A lysine on a β-strand of the target draws a small crowd: the starting nanobody lays a tryptophan against it and pairs its charge with acidic side chains. The target is an HTH hxlR-type domain-containing protein from Bacteroidota. All structures and binding effects described here are computed predictions, and none has been measured.

Target sequence: MKTTISCPLHYTMSLIGTKWKPLVLFHLLDGPLRSGVLQKKVPEISNKMFTQTVRELEKDGLVARKVYPVVPPKVEYKLTSRGLSLKDILKGLDQWGENDLKQ

Starting nanobody: DVQLVESGGGLVQAGGSLRVSCAASGRTSSINSMGWFRQAPGKEREFVAAIRWSDGRTYYADSVKGRFTISRDSAKNTVYLQMNSLKPEDTAVYYCAATEWESTDVYRERELADYWGQGTQVTVSS

Folding the sequences together gives this model.
Amino acid sequence: MKTTISCPLHYTMSLIGTKWKPLVLFHLLDGPLRSGVLQKKVPEISNKMFTQTVRELEKDGLVARKVYPVVPPKVEYKLTSRGLSLKDILKGLDQWGENDLKQ
Amino acid sequence: DVQLVESGGGLVQAGGSLRVSCAASGRTSSINSMGWFRQAPGKEREFVAAIRWSDGRTYYADSVKGRFTISRDSAKNTVYLQMNSLKPEDTAVYYCAATEWESTDVYRERELADYWGQGTQVTVSS
Repeated sequence: MKTTISCPLHYTMSLIGTKWKPLVLFHLLDGPLRSGVLQKKVPEISNKMFTQTVRELEKDGLVARKVYPVVPPKVEYKLTSRGLSLKDILKGLDQWGENDLKQ
Repeated sequence: DVQLVESGGGLVQAGGSLRVSCAASGRTSSINSMGWFRQAPGKEREFVAAIRWSDGRTYYADSVKGRFTISRDSAKNTVYLQMNSLKPEDTAVYYCAATEWESTDVYRERELADYWGQGTQVTVSS
């Protein structure tokens, strides 16, 4: 195995290589979502893990967060341009899984 | 929601200086950053400078570093762009932008700007 091939994939996984990050990114492909709606689209994720996941994606510049100054506070997430650049990869992962499940 | 009004554009000779300003009004408490983009004829709107509202940290495009300075007056919700050592290639419409989105490098993304000013023309003659 060449280190160059391993190095680029290792970099990608350092950004999105947890159980939850690709799932959050995938569900934002169609536009912004309220925090609660987004969390419900990722079944079994805990509140703590969801918060950590979106915060890490925000820090890495893949997801943007907007807080509306209403009571109670309304929070939305959307993909940045960098996050949206993963669209084909995320759809490919979803399609691979769909095909594999049919077997 | 939020209105952005630019002022201070104009015609200046190469090597000269100009200051443009942008005043924000309306529901400004949610603004996370404000800054400037510019668009020359036939080109895409490009990032120039921004200031993060929470801590006042400033960011610049490489093409303007050392020549342009962004600053703010928080009491007036106003940002300023001091443009020194102007070159003909700085000729463009300068747009104020503000965003309520928060992310790393959000200040550079025109697609994440929630509010835009009308633009002010800066023309640098040789």

Residues are numbered sequentially along each chain, not by an antibody scheme. The lysine is the target's Lys66, and its partners are Glu100, Trp101 and Asp114 in the binder's CDR3 loop. This loop makes nearly all the starting contacts, reaching across the strands to the target's helical residues Glu58 and Ser81. Each mutant is built on, and compared with, the best design so far, called the template. Substitutions are always in the binder.

The first mutant is Thr99→Asp, at a CDR3 position with no lasting contact with the target. The result is a large predicted loss, and the nanobody can no longer be placed reliably. Contacts don't explain this, though a new charge at the base of the loop might disturb its shape.

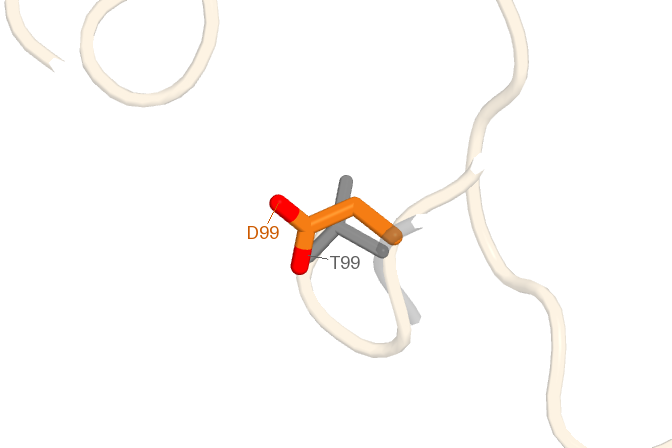
Thr99→Asp, with the old side chain in gray and the new one in orange; target residues, blue in these close-ups, are too distant to appear here. These views use one predicted model apiece and draw its polar contacts as dashes; the text counts only contacts that most of the models share.

Next come Arg52→Ile in CDR2, with Glu102→Arg and Val106→Ala in CDR3. Of the old residues, only Glu102 steadily engages the target, making a salt bridge and a backbone-to-backbone hydrogen bond with Arg65 while sitting near the negative charge of Glu58. This mutant comes out ahead in the prediction and becomes the template.

Arg102 keeps the backbone bond, although it now has a like-charged neighbor in the target's Arg65. Relief from repulsion by Glu58 may outweigh the lost salt bridge, but the three substitutions arrive together and none can take the credit alone.

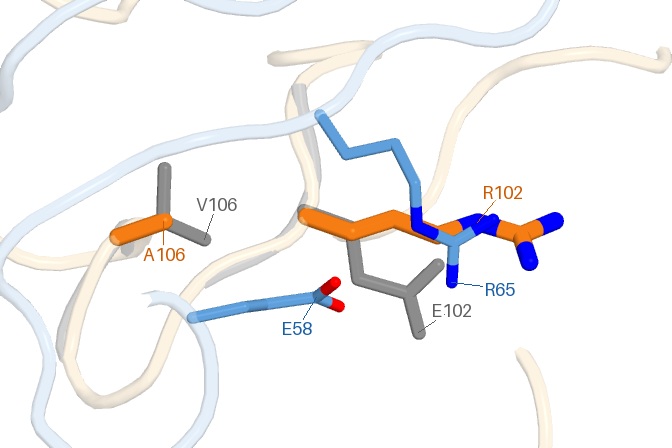
Glu102→Arg and Val106→Ala, shown with the target's Glu58 and Arg65.

Arg27→Ile and Ser30→Asn change CDR1 residues that only graze the target's Pro69. With them comes Trp101→Asp, replacing a ring that lies across the target's strands, from Ala64 to Lys66 and from Glu76 to Lys78. The combination is predicted to destabilize the complex severely, leaving no trustworthy arrangement. The tryptophan is the likeliest cause, since a small carboxylate cannot cover the surface that a broad indole ring does.

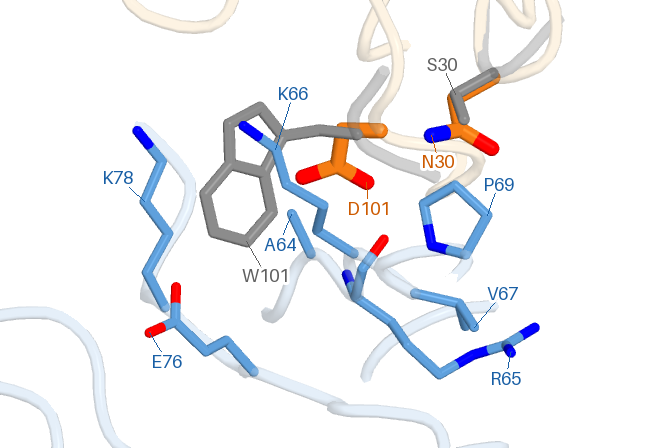
Trp101→Asp and Ser30→Asn, overlaid on the template's pose, with target residues including Ala64, Lys66, Pro69 and Lys78.

Glu111→Asp shortens a CDR3 side chain that brushes the target's Lys78 and Ser81. The prediction is essentially unchanged, so the template stays. Asp111 makes the same light contact, and the binder's Glu109 picks up contact with the target's Thr80. Either acid seems acceptable at this edge of the site.

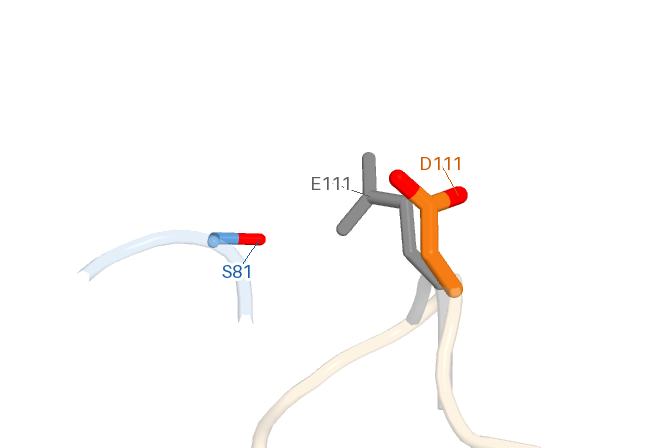
Glu111→Asp beside the target's Ser81.

Arg102→Gly, Glu111→His and Asp114→Ile alter, respectively, the backbone partner of the target's Arg65, that same edge residue, and a salt bridge to the target's Lys66. The mutant falls far behind in the prediction, and its position on the target is uncertain. Isoleucine cannot pair with lysine's charge, and glycine may loosen the loop, so several causes are plausible.

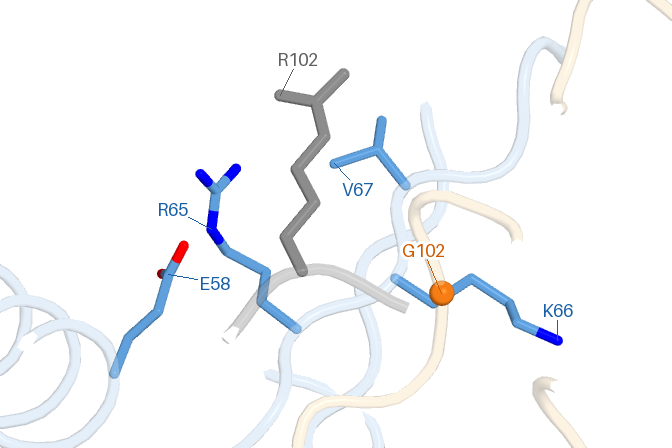
Arg102→Gly, overlaid on the template's pose, with the target's Glu58, Arg65, Lys66 and Val67.

Leu112→Phe enlarges a CDR3 residue that rests against the target's Ala64 and Lys78. A large predicted loss follows. The ring keeps those contacts and adds Thr80, but elsewhere the binder's Ser103 loses its hydrogen bonds to the target backbone at Glu58 and Val63, and Thr104 loses its backbone bond to Glu58. The bulkier side chain probably nudges the loop out of position, buying local contact at the cost of hydrogen bonds that need precise geometry.

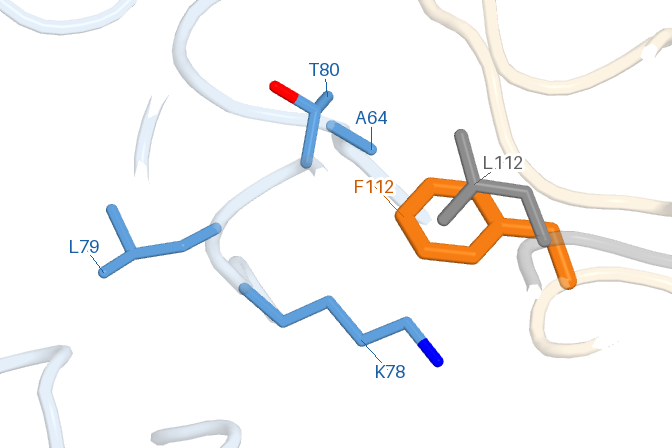
Leu112→Phe among the target's Ala64, Lys78, Leu79 and Thr80.

Ser103→Asn changes that serine directly. Besides bonding to the backbone of the target's Glu58 and Val63, it sits against Ala64. On its own, this substitution is predicted to destabilize the complex greatly, and no dependable binding mode emerges. Asparagine can also donate hydrogen bonds, so polarity is evidently not enough; the spot seems to need serine's short reach.

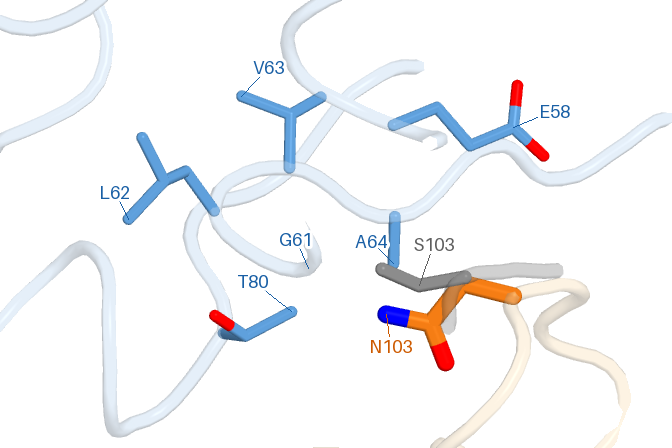
Ser103→Asn with the target's Glu58, Gly61 to Ala64, and Thr80.

Another mutant combines Arg102→Ile, Ser103→Phe and Asp114→Glu, at residues that bond to the target's Arg65, its Glu58 and Val63, and its Lys66, in that order. It comes out far behind in the prediction, without a clear placement. Glutamate preserves the charge at 114, whereas phenylalanine replaces a small hydroxyl with a bulky ring, making 103 the main suspect.

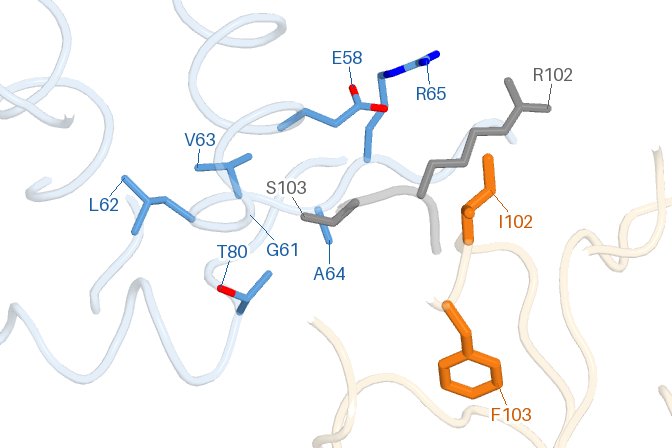
Ser103→Phe and Arg102→Ile, overlaid on the template's pose, with target residues including Glu58, Val63, Ala64 and Arg65.

Trp101→Leu, Ser103→Leu and Thr104→Ser change the ring over the target's strands, the hydrogen-bonding serine, and a threonine that bonds to the target backbone at Glu58 and Lys59. The predicted loss is large, and the new contacts cannot be read reliably. Serine retains a hydroxyl at 104, but leucine probably covers too little at 101, and its side chain offers no hydrogen bond at 103.

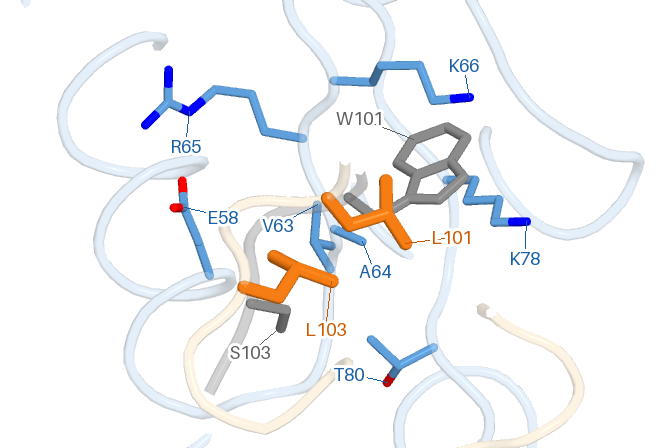
Trp101→Leu and Ser103→Leu, overlaid on the template's pose, with target residues including Glu58, Val63 to Lys66, and Lys78.

Ser30→Val, near the target's Pro69, is joined by Arg102→His and Ser103→Asn in the stretch that bonds to the target backbone. In the prediction this mutant trails far behind and finds no convincing fit. Asn103 is already very costly alone, so little can be learned about its companions.

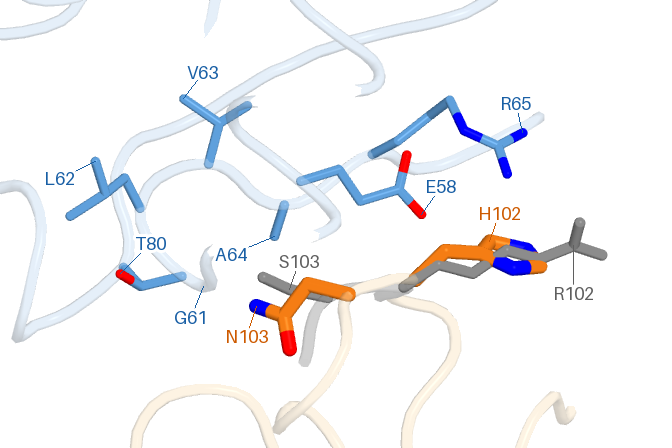
Ser103→Asn and Arg102→His with the target's Glu58, Gly61 to Arg65, and Thr80.

Glu111→Ile puts a branched hydrocarbon where the acid lightly touches the target's Lys78 and Ser81. It is predicted to destabilize the complex sharply, leaving the binding geometry unresolved. Such faint contacts don't account for so large an effect. Since aspartate is tolerated here, negative charge or polarity may matter, perhaps for the loop's own conformation.

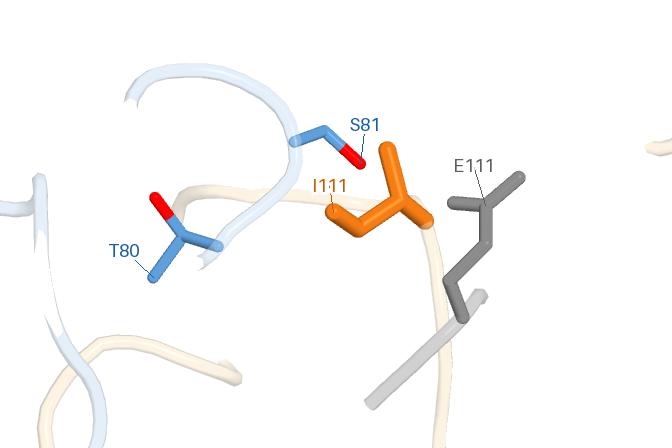
Glu111→Ile, overlaid on the template's pose, near the target's Thr80 and Ser81.

Ser30→Tyr, Glu100→Gly and Ser103→Tyr come as a set. Ser30 skims the target's Pro69, Glu100 leans on its Lys66 and forms a salt bridge there, and Ser103 bonds to its backbone. The outcome is a large predicted loss with no well-defined complex. Both the missing charge pair and an oversized ring at 103 could contribute.

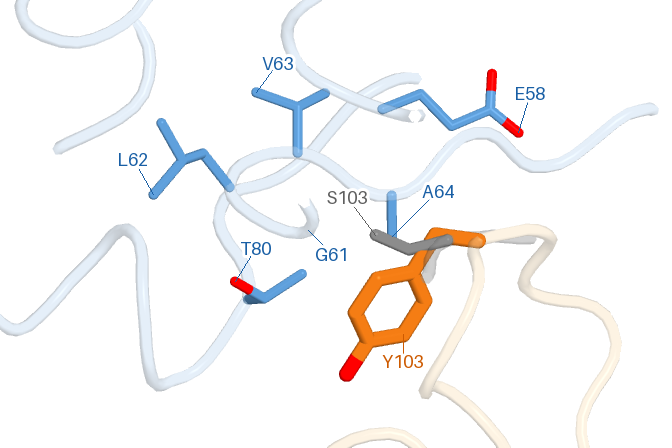
Ser103→Tyr with the target's Glu58, Gly61 to Ala64, and Thr80.

Arg102→Tyr, Thr104→Asp and Leu112→Gln replace residues that meet the target at Arg65, at Glu58 and Lys59, and at Ala64 and Lys78. The prediction puts this mutant far behind and cannot settle where it sits. Aspartate would bring negative charge near the target's Glu58 and Asp60, while glutamine would make a greasy contact polar. Either might be to blame.

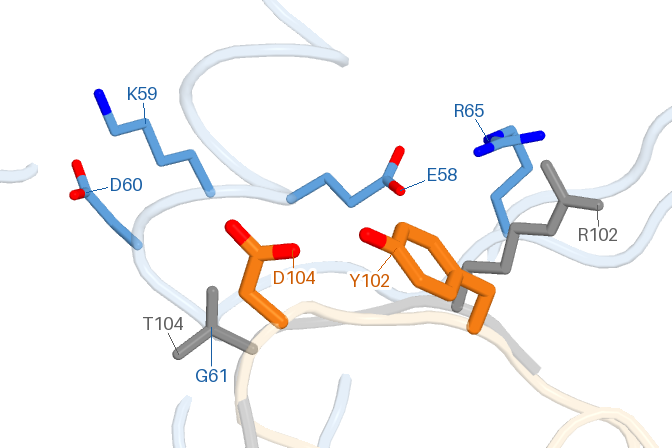
Arg102→Tyr and Thr104→Asp with the target's Glu58 to Gly61 and Arg65.

Ser103→Leu, Glu109→Asn and Asp114→Gly touch separate polar contacts: the serine's bonds to the target backbone, the glutamate's hydrogen bonds to the target's Ser81, and the aspartate's salt bridge to its Lys66. Together they bring a large predicted loss, and no credible interface remains. Neither leucine nor glycine can reproduce the old side-chain bonds, which may be enough whatever asparagine does.

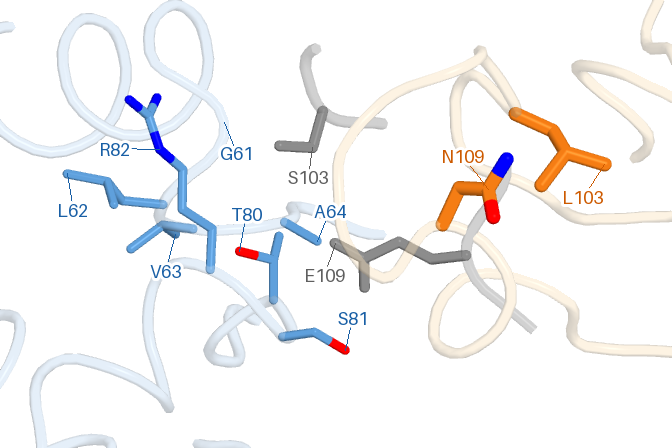
Ser103→Leu and Glu109→Asn, overlaid on the template's pose, with the target's Gly61 to Ala64 and Thr80 to Arg82.

Trp101→Glu, Arg102→Asn and Glu109→Thr alter the binder's cover over the strands and its links to the target's Arg65 and Ser81. Strong destabilization is predicted, with the nanobody's orientation left in doubt. Removing the aromatic ring is again a likely reason, although this mutant does not isolate it.

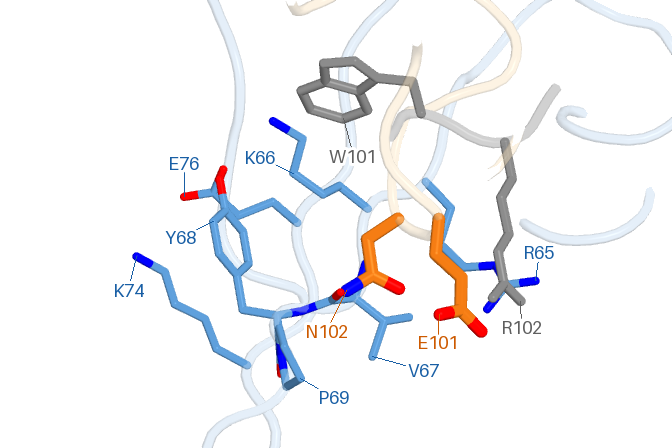
Trp101→Glu and Arg102→Asn, overlaid on the template's pose, with the target's Arg65 to Pro69, Lys74 and Glu76.

Glu109→Lys, Glu111→Leu and Leu112→Asp rework the segment facing the target's Ala64, Lys78 and Ser81. This mutant lands far behind in the prediction and yields no reliable structure for the complex. A charge is reversed, an acid becomes greasy and a greasy residue becomes acidic, so the segment probably no longer matches the surface opposite.

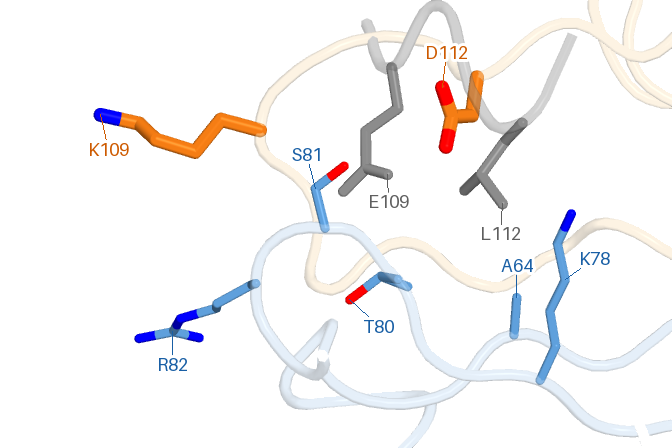
Leu112→Asp and Glu109→Lys, overlaid on the template's pose, with the target's Ala64, Lys78 and Thr80 to Arg82.

Glu109→Asp shortens the acid that rests on the target's Ser81 and hydrogen-bonds to both its backbone and its side chain. The result is a large predicted gain, and this mutant becomes the template.

Asp109 keeps the same interactions with Ser81. Nearby, the binder's Glu111 gains a backbone hydrogen bond to the target's Lys78, and Leu112 now reaches the target's Thr80. Ser81 lies at the start of a helix, where exposed backbone NH groups suit a carboxylate. Holding that site with a side chain one methylene shorter probably draws the neighboring loop residues closer.

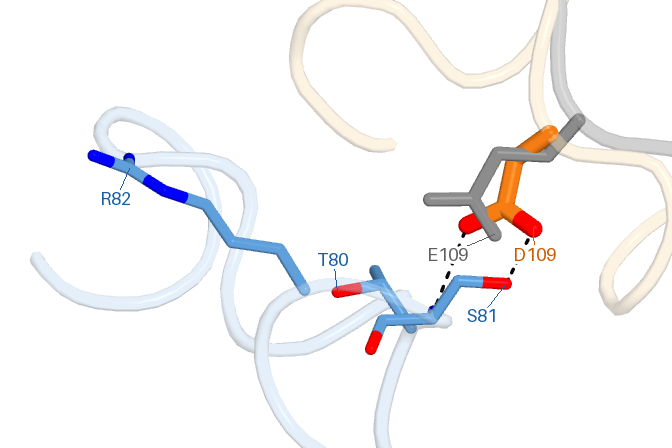
Glu109→Asp beside the target's Thr80, Ser81 and Arg82.

On this template, Leu112→Arg replaces the side chain nestled against the target's Ala64, Lys78 and Thr80. It is predicted to destabilize the complex heavily, and no firm placement is found. Arginine is longer and would carry positive charge toward Lys78. Taken with the phenylalanine result, this suggests limited room at 112.

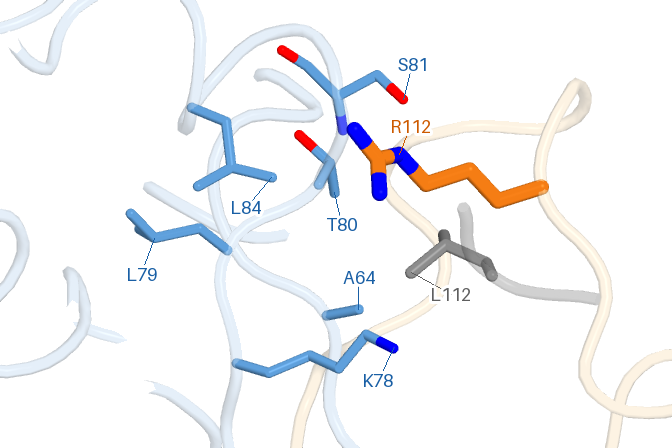
Leu112→Arg, overlaid on the template's pose, with the target's Ala64, Lys78 to Ser81, and Leu84.

Arg57→Ser trims a binder residue in CDR2 that has no persistent contact with the target. The mutant comes out about level in the prediction and is not carried forward. Serine makes no lasting contact either, as expected for a position outside the interface.

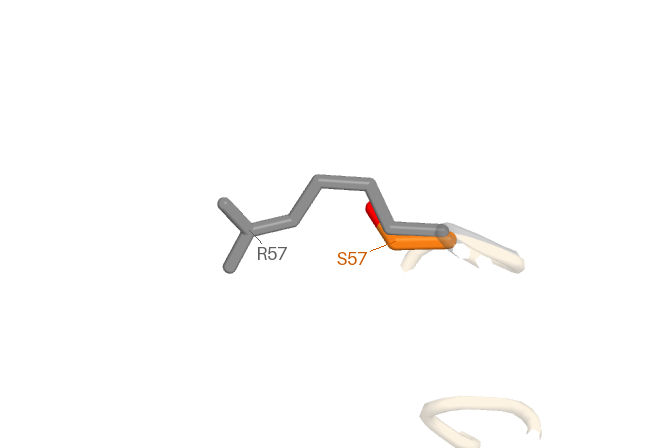
Arg57→Ser, with no target residue near enough to be drawn.

The best design overall therefore carries Arg52→Ile, Glu102→Arg, Val106→Ala and Glu109→Asp. It comes out far ahead of the starting nanobody in the prediction, with a confidently modelled interface.

Final nanobody: DVQLVESGGGLVQAGGSLRVSCAASGRTSSINSMGWFRQAPGKEREFVAAIIWSDGRTYYADSVKGRFTISRDSAKNTVYLQMNSLKPEDTAVYYCAATEWRSTDAYRDRELADYWGQGTQVTVSS

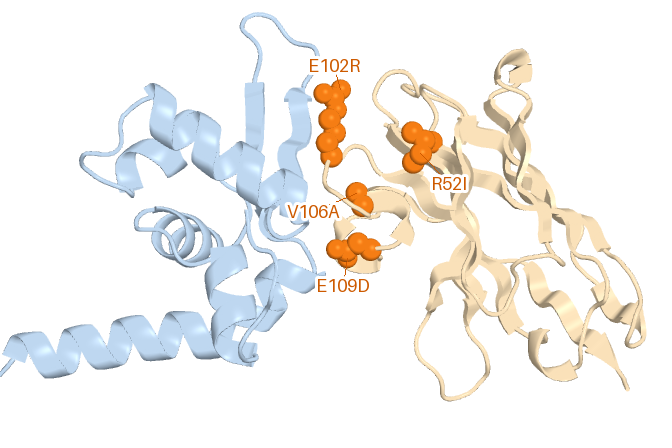
The whole final complex, with the target in pale blue, the binder in pale orange and the side chains that differ from the start as orange spheres.

Against this target, the predictions favor an interface carried by CDR3. They point to a broad aromatic ring at binder position 101 to cover the strands, with acids at 100 and 114 to pair with the target's Lys66, although these positions are only ever changed alongside others. Position 102 holds the target's Arg65 through its backbone, and arginine is compatible with that role. Small hydroxyl side chains, Ser103 and Thr104, suit the exposed target backbone around Glu58, with the clearest evidence for the serine.

Further along the loop, the predictions favor a short acid at 109 to meet the target's Ser81, an acid at 111, and a leucine-sized hydrophobic residue at 112. They argue against larger side chains at 103 or 112, isoleucine at 111 and aspartate at 99. Above all, they favor side chains that let the loop lie close while keeping its hydrogen bonds to the target's backbone intact.